Biochemist: The target is 2-C-methyl-D-erythritol 2,4-cyclodiphosphate synthase from Clostridium botulinum: MRIGLGYDVHKLVENRPLIIGGVTIPHDKGLLGHSDADVLVHAIMDALLGAAALGDIGKHFPDSDKNFKNISSLLLLSKVKDLINKEGYKIVNIDCTIIAQKPKMLYHIDAMKKNICKCLKLDNNMLNIKATTEEGLGFTGKEEGISANAICLLD

The starting design is an 88-residue minibinder: NKKILRELLQILEDYLDGKLSDKETLKMYKGYYKYLKENPDKYSKDALKAAKIGLIFFNYRVVEGRADDEQEKEAVRNLVEYIKELLQ

Where do they meet?

Structural biologist: The binder's third and fourth helices lie against a loop region of the target, covering Glu14 to Pro17, Thr24, and Pro26 to Asp28. Every structure here, and every gain, loss or lack of change, is a computed estimate rather than a measurement. Each trial starts from the incumbent, the best design so far.

Biochemist: The first trial makes I56Y, R61L and Y82I. What do the old residues touch?

Structural biologist: Ile56 rests against the target's Asn15, Arg16, Pro17 and Asp28, Arg61 hydrogen-bonds to its Thr24, and Tyr82 covers its Pro26. The variant ranks far worse. It has no reliable placement, perhaps because three contact points change at once.

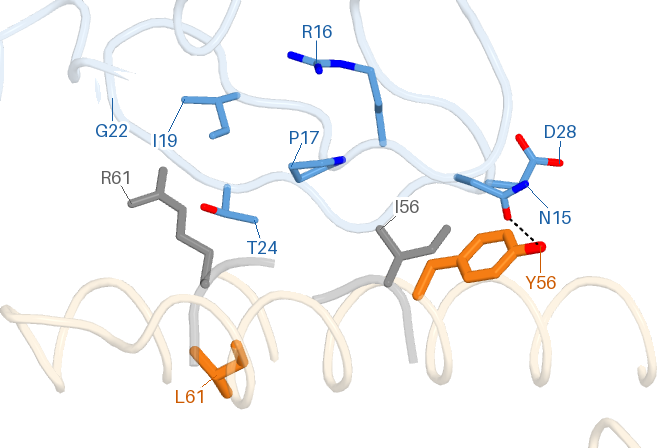
I56Y and R61L, with old side chains gray and new ones orange, beside target residues in blue, including Asn15, Pro17 and Thr24. In every panel, a dashed line is a polar contact in that particular model; the description keeps to bonds found in a majority of the models.

Biochemist: What about K49Y, Y60I and N78V?

Structural biologist: Lys49 meets target Asp28 and Tyr60 meets target Pro17, while Asn78 hydrogen-bonds to the target's Thr24 backbone and touches its Pro26. The predicted loss is large, and the docking is uncertain. Valine's side chain cannot make that hydrogen bond, which may contribute.

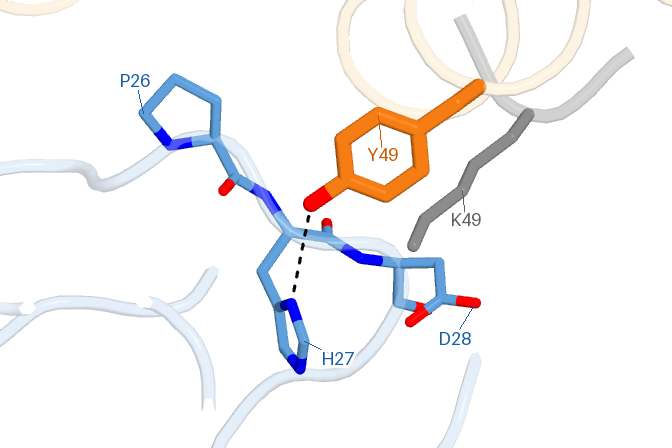
K49Y beside target Pro26, His27 and Asp28.

Biochemist: And L55N with K73R?

Structural biologist: Neither position holds a steady contact with the target. The pair ranks better and becomes the incumbent. The new residues also stay out of contact, and although binder Phe57 now reaches target Pro26, the contacts offer no clear explanation.

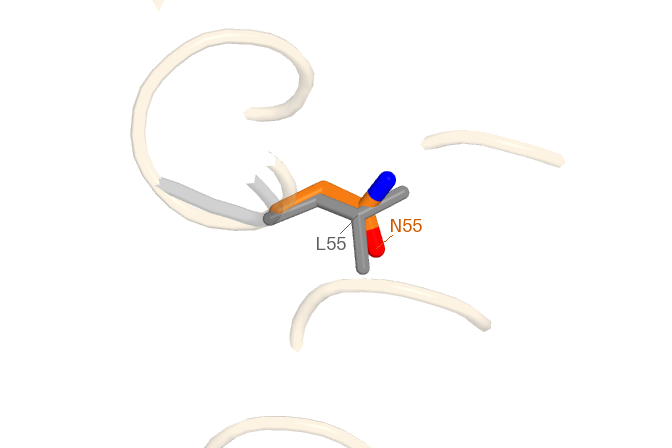
L55N, with no target residue near enough to draw.

Biochemist: From there, how do T25V, F57Y and Q71K fare?

Structural biologist: Binder Thr25, in the second helix, has no lasting contact, Phe57 lies on target Thr24 and Pro26, and Gln71 grazes target Ser72. Predicted binding is essentially unchanged, so the incumbent stays. Tyr57 keeps only Thr24, and Lys71 makes glancing contacts. Binder Glu85 gains target Tyr107 as Lys49 loses target Asp28, so small effects may cancel.

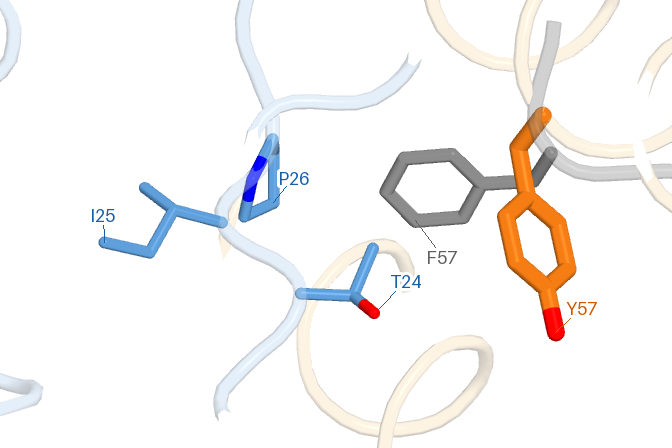
F57Y near target Thr24, Ile25 and Pro26.

Biochemist: What if F57Y comes with N59K and Y82F?

Structural biologist: Besides Phe57, that involves Asn59, which has no regular partner, and Tyr82, over target Pro26. This ranks worse. Phe82 keeps the proline, but Tyr57 only skims target Thr24, and binder Lys49 and Ile56 both leave target Asp28. Since F57Y also appears in a neutral trial, its companions may matter more.

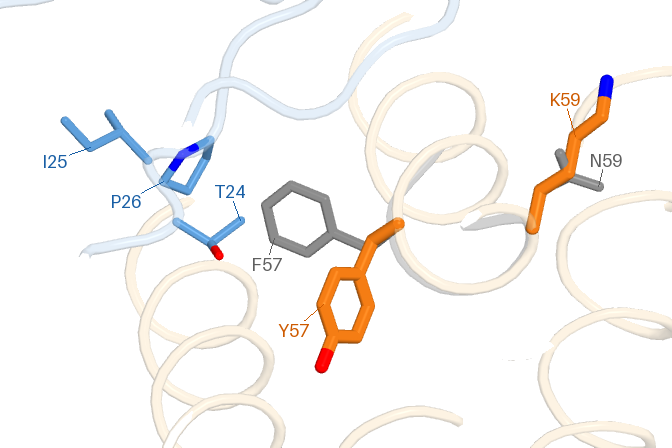
F57Y and N59K with target Thr24, Ile25 and Pro26.

Biochemist: Next are F57L, Y60I and R66Q.

Structural biologist: The binder's two rings cover target Thr24, Pro26 and Pro17, and its loop residue Arg66 leans on target Asn70. Predicted binding is reduced. Ile60 still reaches Pro17, but Leu57 and Gln66 hardly meet their partners, which suggests looser packing.

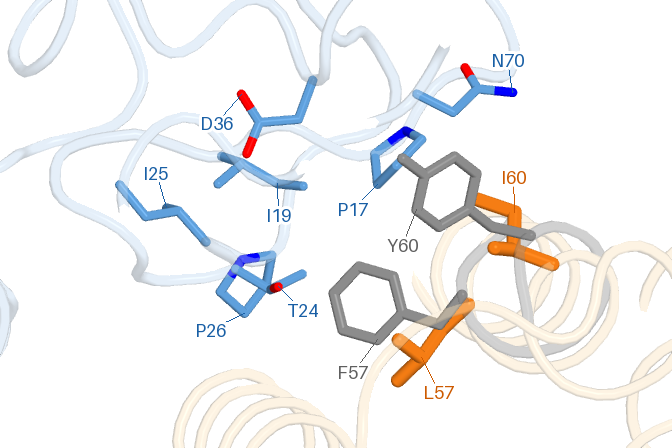
Y60I and F57L facing target residues including Pro17, Thr24 and Pro26.

Biochemist: How about K52N, I56Y and Q71Y?

Structural biologist: Lys52 forms a salt bridge with target Glu14 and touches target Asp28. Ile56 sits beside it, and Gln71 brushes target Ser72. The result is a large predicted loss, with no dependable binding geometry. Asparagine lacks the charge for the bridge, and tyrosine may be too bulky at 56.

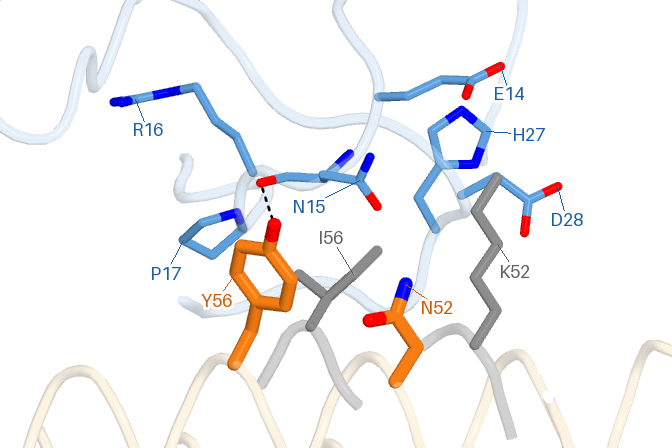
I56Y and K52N beside target Glu14 to Pro17, His27 and Asp28.

Biochemist: And D68T with Q71E?

Structural biologist: Asp68, in the binder's loop, has no stable contact, and Gln71 has only that light one. The ranking is about level, and neither replacement is kept. Binder Arg66 gains a hydrogen bond to the target's Asn70 backbone, but neither new residue engages, so both positions seem peripheral.

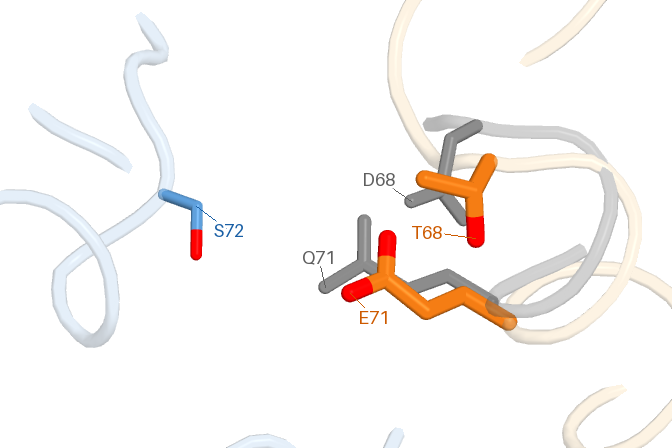
Q71E and D68T with target Ser72.

Biochemist: What happens with I56F, R66T and A75T?

Structural biologist: Ile56 spans the target's Asn15 to Pro17 and Asp28, Arg66 meets its Asn70, and Ala75 sits against its Thr24. The design ranks far worse. The binder shifts, Phe56 retains only Asn15, and packing around Asp28 is lost, despite a new salt bridge there from binder Lys49. Thr75 adds a hydrogen bond to Thr24, but larger side chains at 56 and 75 may push the helices out of position.

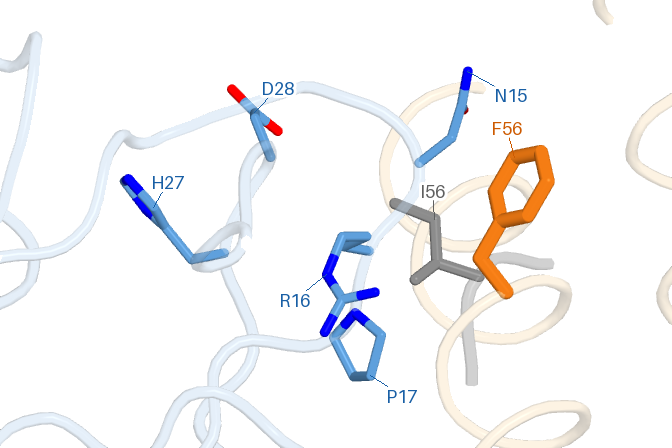
I56F among target Asn15, Arg16, Pro17, His27 and Asp28.

Biochemist: Then I53K and Y60L?

Structural biologist: Ile53 lies along the target's Pro26, His27 and Asp28, and Tyr60 against its Pro17. This pair is expected to hurt badly, and no convincing complex emerges. Prolines offer nonpolar surface, so placing a charge by one and removing a ring from the other could both be costly.

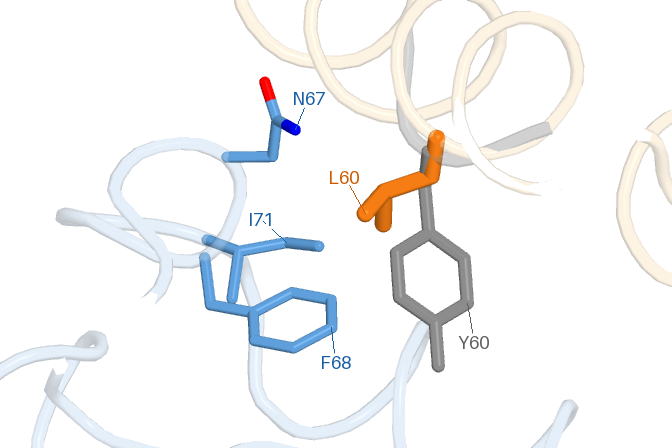
Y60L, with the old binder overlaid on the new pose, near target Asn67, Phe68 and Ile71.

Biochemist: What about Y60W with E85D?

Structural biologist: Tyr60 again starts on target Pro17, while Glu85 has no steady partner. Predicted binding is about the same, and the incumbent stands. Trp60 spreads over the target's Arg16, Pro17, Ile19, Asp36 and Asn70, while binder Ile56 loses target Asp28. A larger ring appears to fit, but extra contacts need not bring a gain.

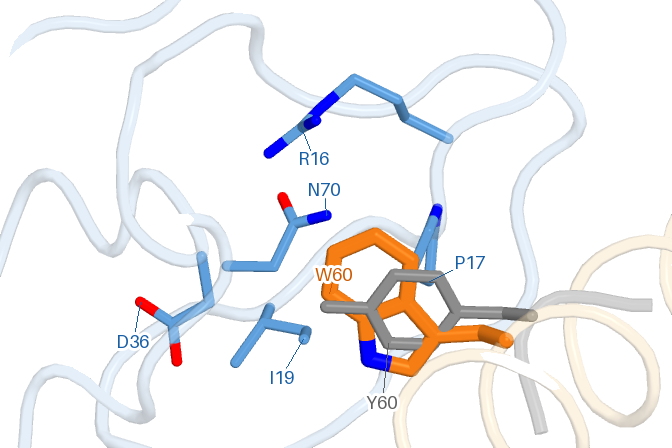
Y60W with target Arg16, Pro17, Ile19, Asp36 and Asn70.

Biochemist: And K49H, Y60T and L79M?

Structural biologist: Lys49 touches the target's Asp28, Tyr60 its Pro17, and Leu79 just reaches its Pro26. Predicted binding is sharply reduced, leaving no trustworthy contacts to inspect. Losing the ring at 60 is a plausible cause, though it is not isolated.

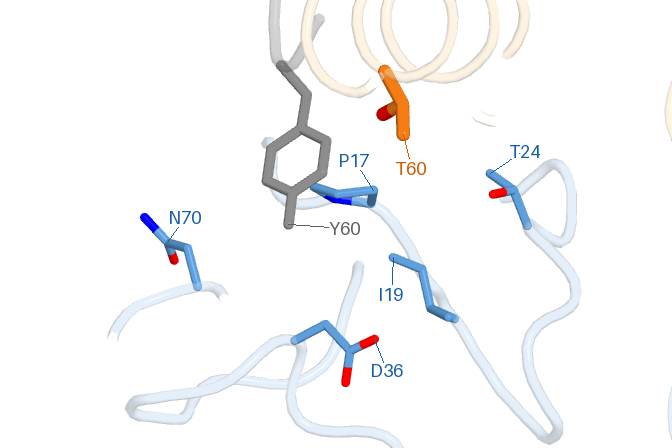
Y60T near target Pro17, Ile19, Thr24, Asp36 and Asn70.

Biochemist: How do I53Y, A75Q and L79V do?

Structural biologist: Ile53 covers target Pro26 to Asp28, Ala75 faces target Thr24, and Leu79 is at the edge of Pro26. They give a predicted loss. Tyr53 hydrogen-bonds to Asp28 and Gln75 to the Thr24 backbone, yet binder Lys49, Lys52 and Ile56 all stop packing against Asp28. New polar links, including salt bridges, apparently do not repay the lost fit.

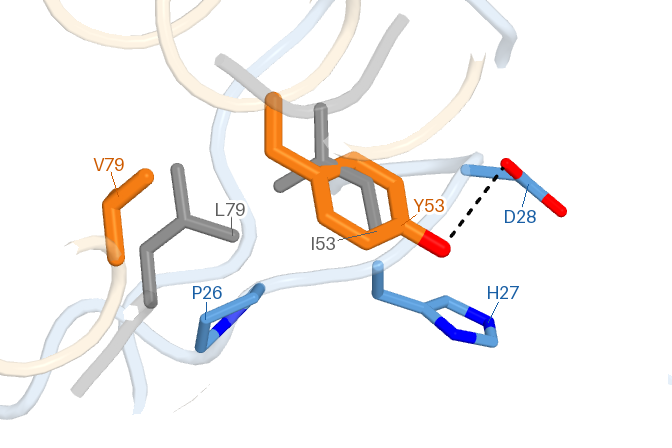
I53Y and L79V beside target Pro26, His27 and Asp28.

Biochemist: Next come F57N, E64N and R66D.

Structural biologist: Phe57 contacts target Thr24 and Pro26, while Glu64 grazes target Asn70 and Arg66 rests on it. Predicted binding is improved, and all three replacements enter the incumbent. Asn64 now lies against Asn70 and hydrogen-bonds to it, Asn57 makes only faint contacts, and Asp66 disengages. The new bond may help, and the ring at 57 seems dispensable in this combination.

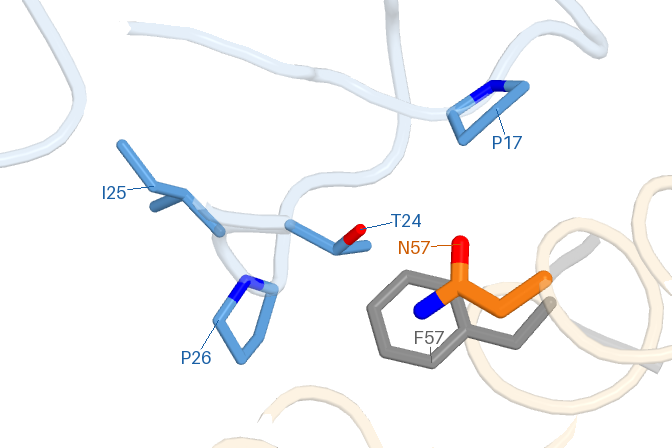
F57N with target Pro17, Thr24, Ile25 and Pro26.

Biochemist: On that background, what do K49N and Y82L do?

Structural biologist: Lys49 still meets target Asp28, and Tyr82 target Pro26. The variant ranks worse. Leu82 keeps the proline contact, but Asn49 scarcely reaches Asp28, and binder Lys52 and Ile53 lose it. A weaker hold on that aspartate may be responsible.

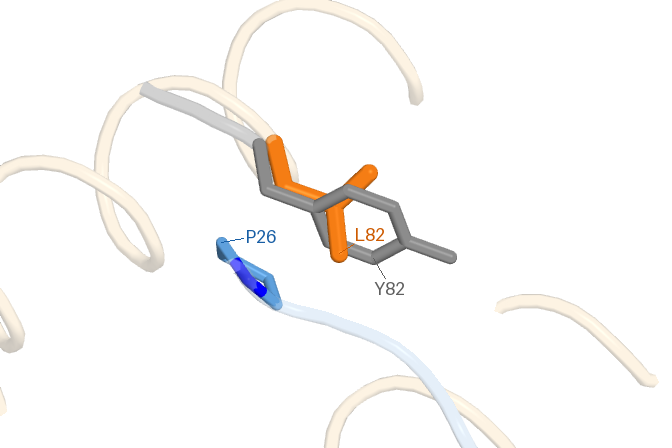
Y82L beside target Pro26.

Biochemist: What about I56S, Y60F and N64H?

Structural biologist: Ile56 bridges the target's Asn15 to Pro17 and Asp28, Tyr60 now touches its Pro17 and Ile19, and Asn64 bonds to its Asn70. These are expected to hurt. His64 preserves the bond and Phe60 stays on Pro17, but Ser56 reaches only Asn15. Serine is probably too small to fill isoleucine's place.

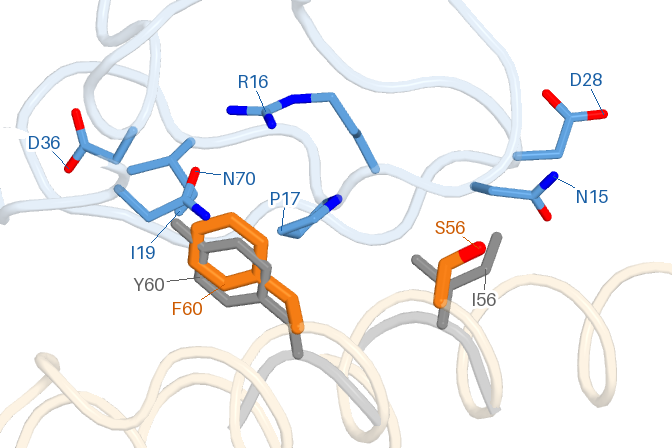
Y60F and I56S among target residues including Asn15, Pro17, Ile19 and Asp28.

Biochemist: And D66R, E72Q and E81A?

Structural biologist: None of these acidic binder residues contacts the target consistently. There is a slight predicted gain, making this the incumbent. The restored Arg66 hydrogen-bonds to target Thr24, while Asn64 loses its bond to target Asn70. That exchange, or less negative charge on the binder, could account for the small difference.

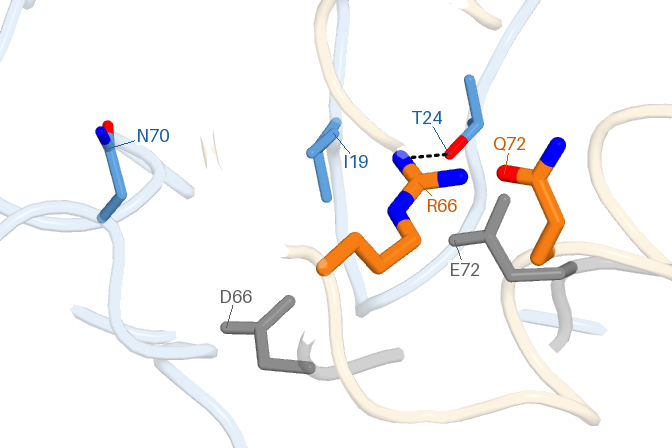
D66R and E72Q with target Ile19, Thr24 and Asn70.

Biochemist: How about N57L, E70L and N78M?

Structural biologist: Asn57 skims target Thr24, binder Glu70 has no settled contact, and Asn78 bonds to the Thr24 backbone beside target Pro26. Predicted binding is greatly reduced. Met78 touches target Pro26 and His108 but cannot keep the bond. Binder Arg66 also leaves Thr24, and Tyr82 leaves Pro26, so Asn78 may help align the interface.

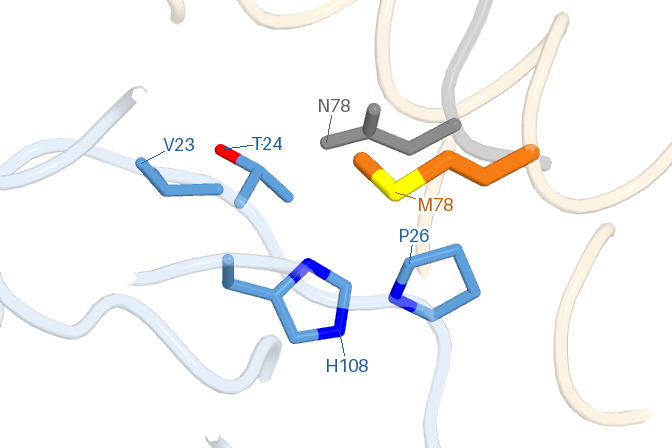
N78M near target Val23, Thr24, Pro26 and His108.

Biochemist: And Y60L with A75L?

Structural biologist: Tyr60 covers the target's Pro17 and Ile19, and Ala75 tucks against its Thr24. The pair ranks far worse, and the binder cannot be placed with confidence. Leucine may be a poor substitute for the flat ring at 60 and too large at 75.

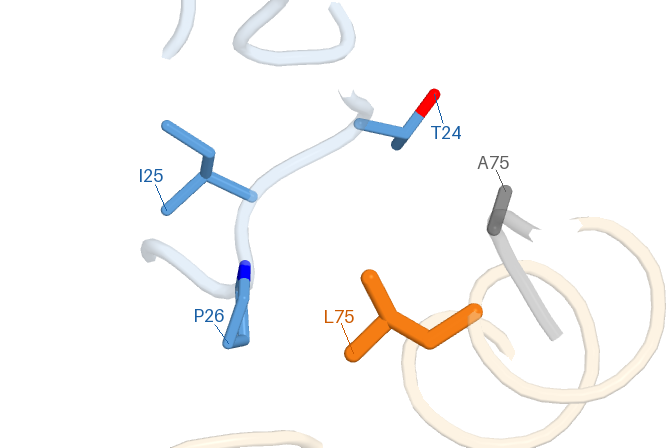
A75L beside target Thr24, Ile25 and Pro26.

Biochemist: Which design is best overall?

Structural biologist: It carries L55N, F57N, E64N, E72Q, K73R and E81A, with arginine back at 66: NKKILRELLQILEDYLDGKLSDKETLKMYKGYYKYLKENPDKYSKDALKAAKIGNINFNYRVVNGRADDEQQREAVRNLVAYIKELLQ

It ranks far better than the start, and its interface is predicted with confidence. Most original contacts survive, though Arg66 now bonds to target Thr24 in place of Arg61, and Gln71 bonds to target Ser72.

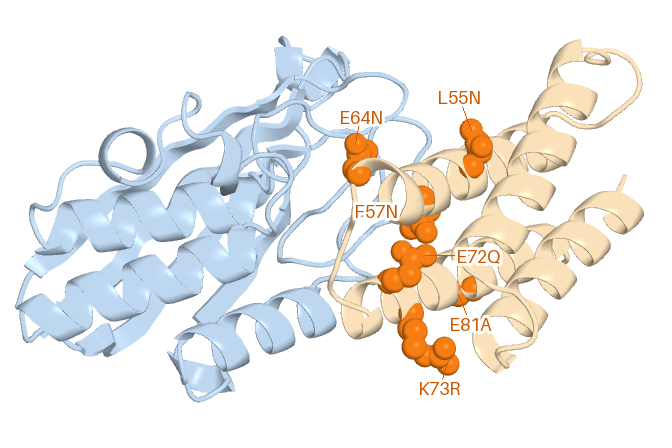
The final complex, with the target pale blue, the binder pale orange, and side chains that differ from the start as orange spheres.

Biochemist: So what does this target want from a binder?

Structural biologist: The predictions favor a close fit to its loops. On the binder's third helix, that means lysines at 49 and 52 facing target Asp28 and Glu14, isoleucine at 53 along target Pro26 to Asp28, and a medium-sized nonpolar residue, again isoleucine, at 56. Position 60 suits an aromatic ring, tyrosine or tryptophan, over target Pro17. On the fourth helix, they favor a small Ala75 against target Thr24, Asn78 bonding to that residue's backbone, and Tyr82 over target Pro26.

They disfavor designs that remove the ring at 60, put a ring or serine at 56, enlarge 75, or make 78 nonpolar. Because replacements come in groups, these preferences are inferences. The predicted gains come from leaving that core intact and varying its surroundings, with polar residues at 57, 64 and 66 and changes outside the contact surface.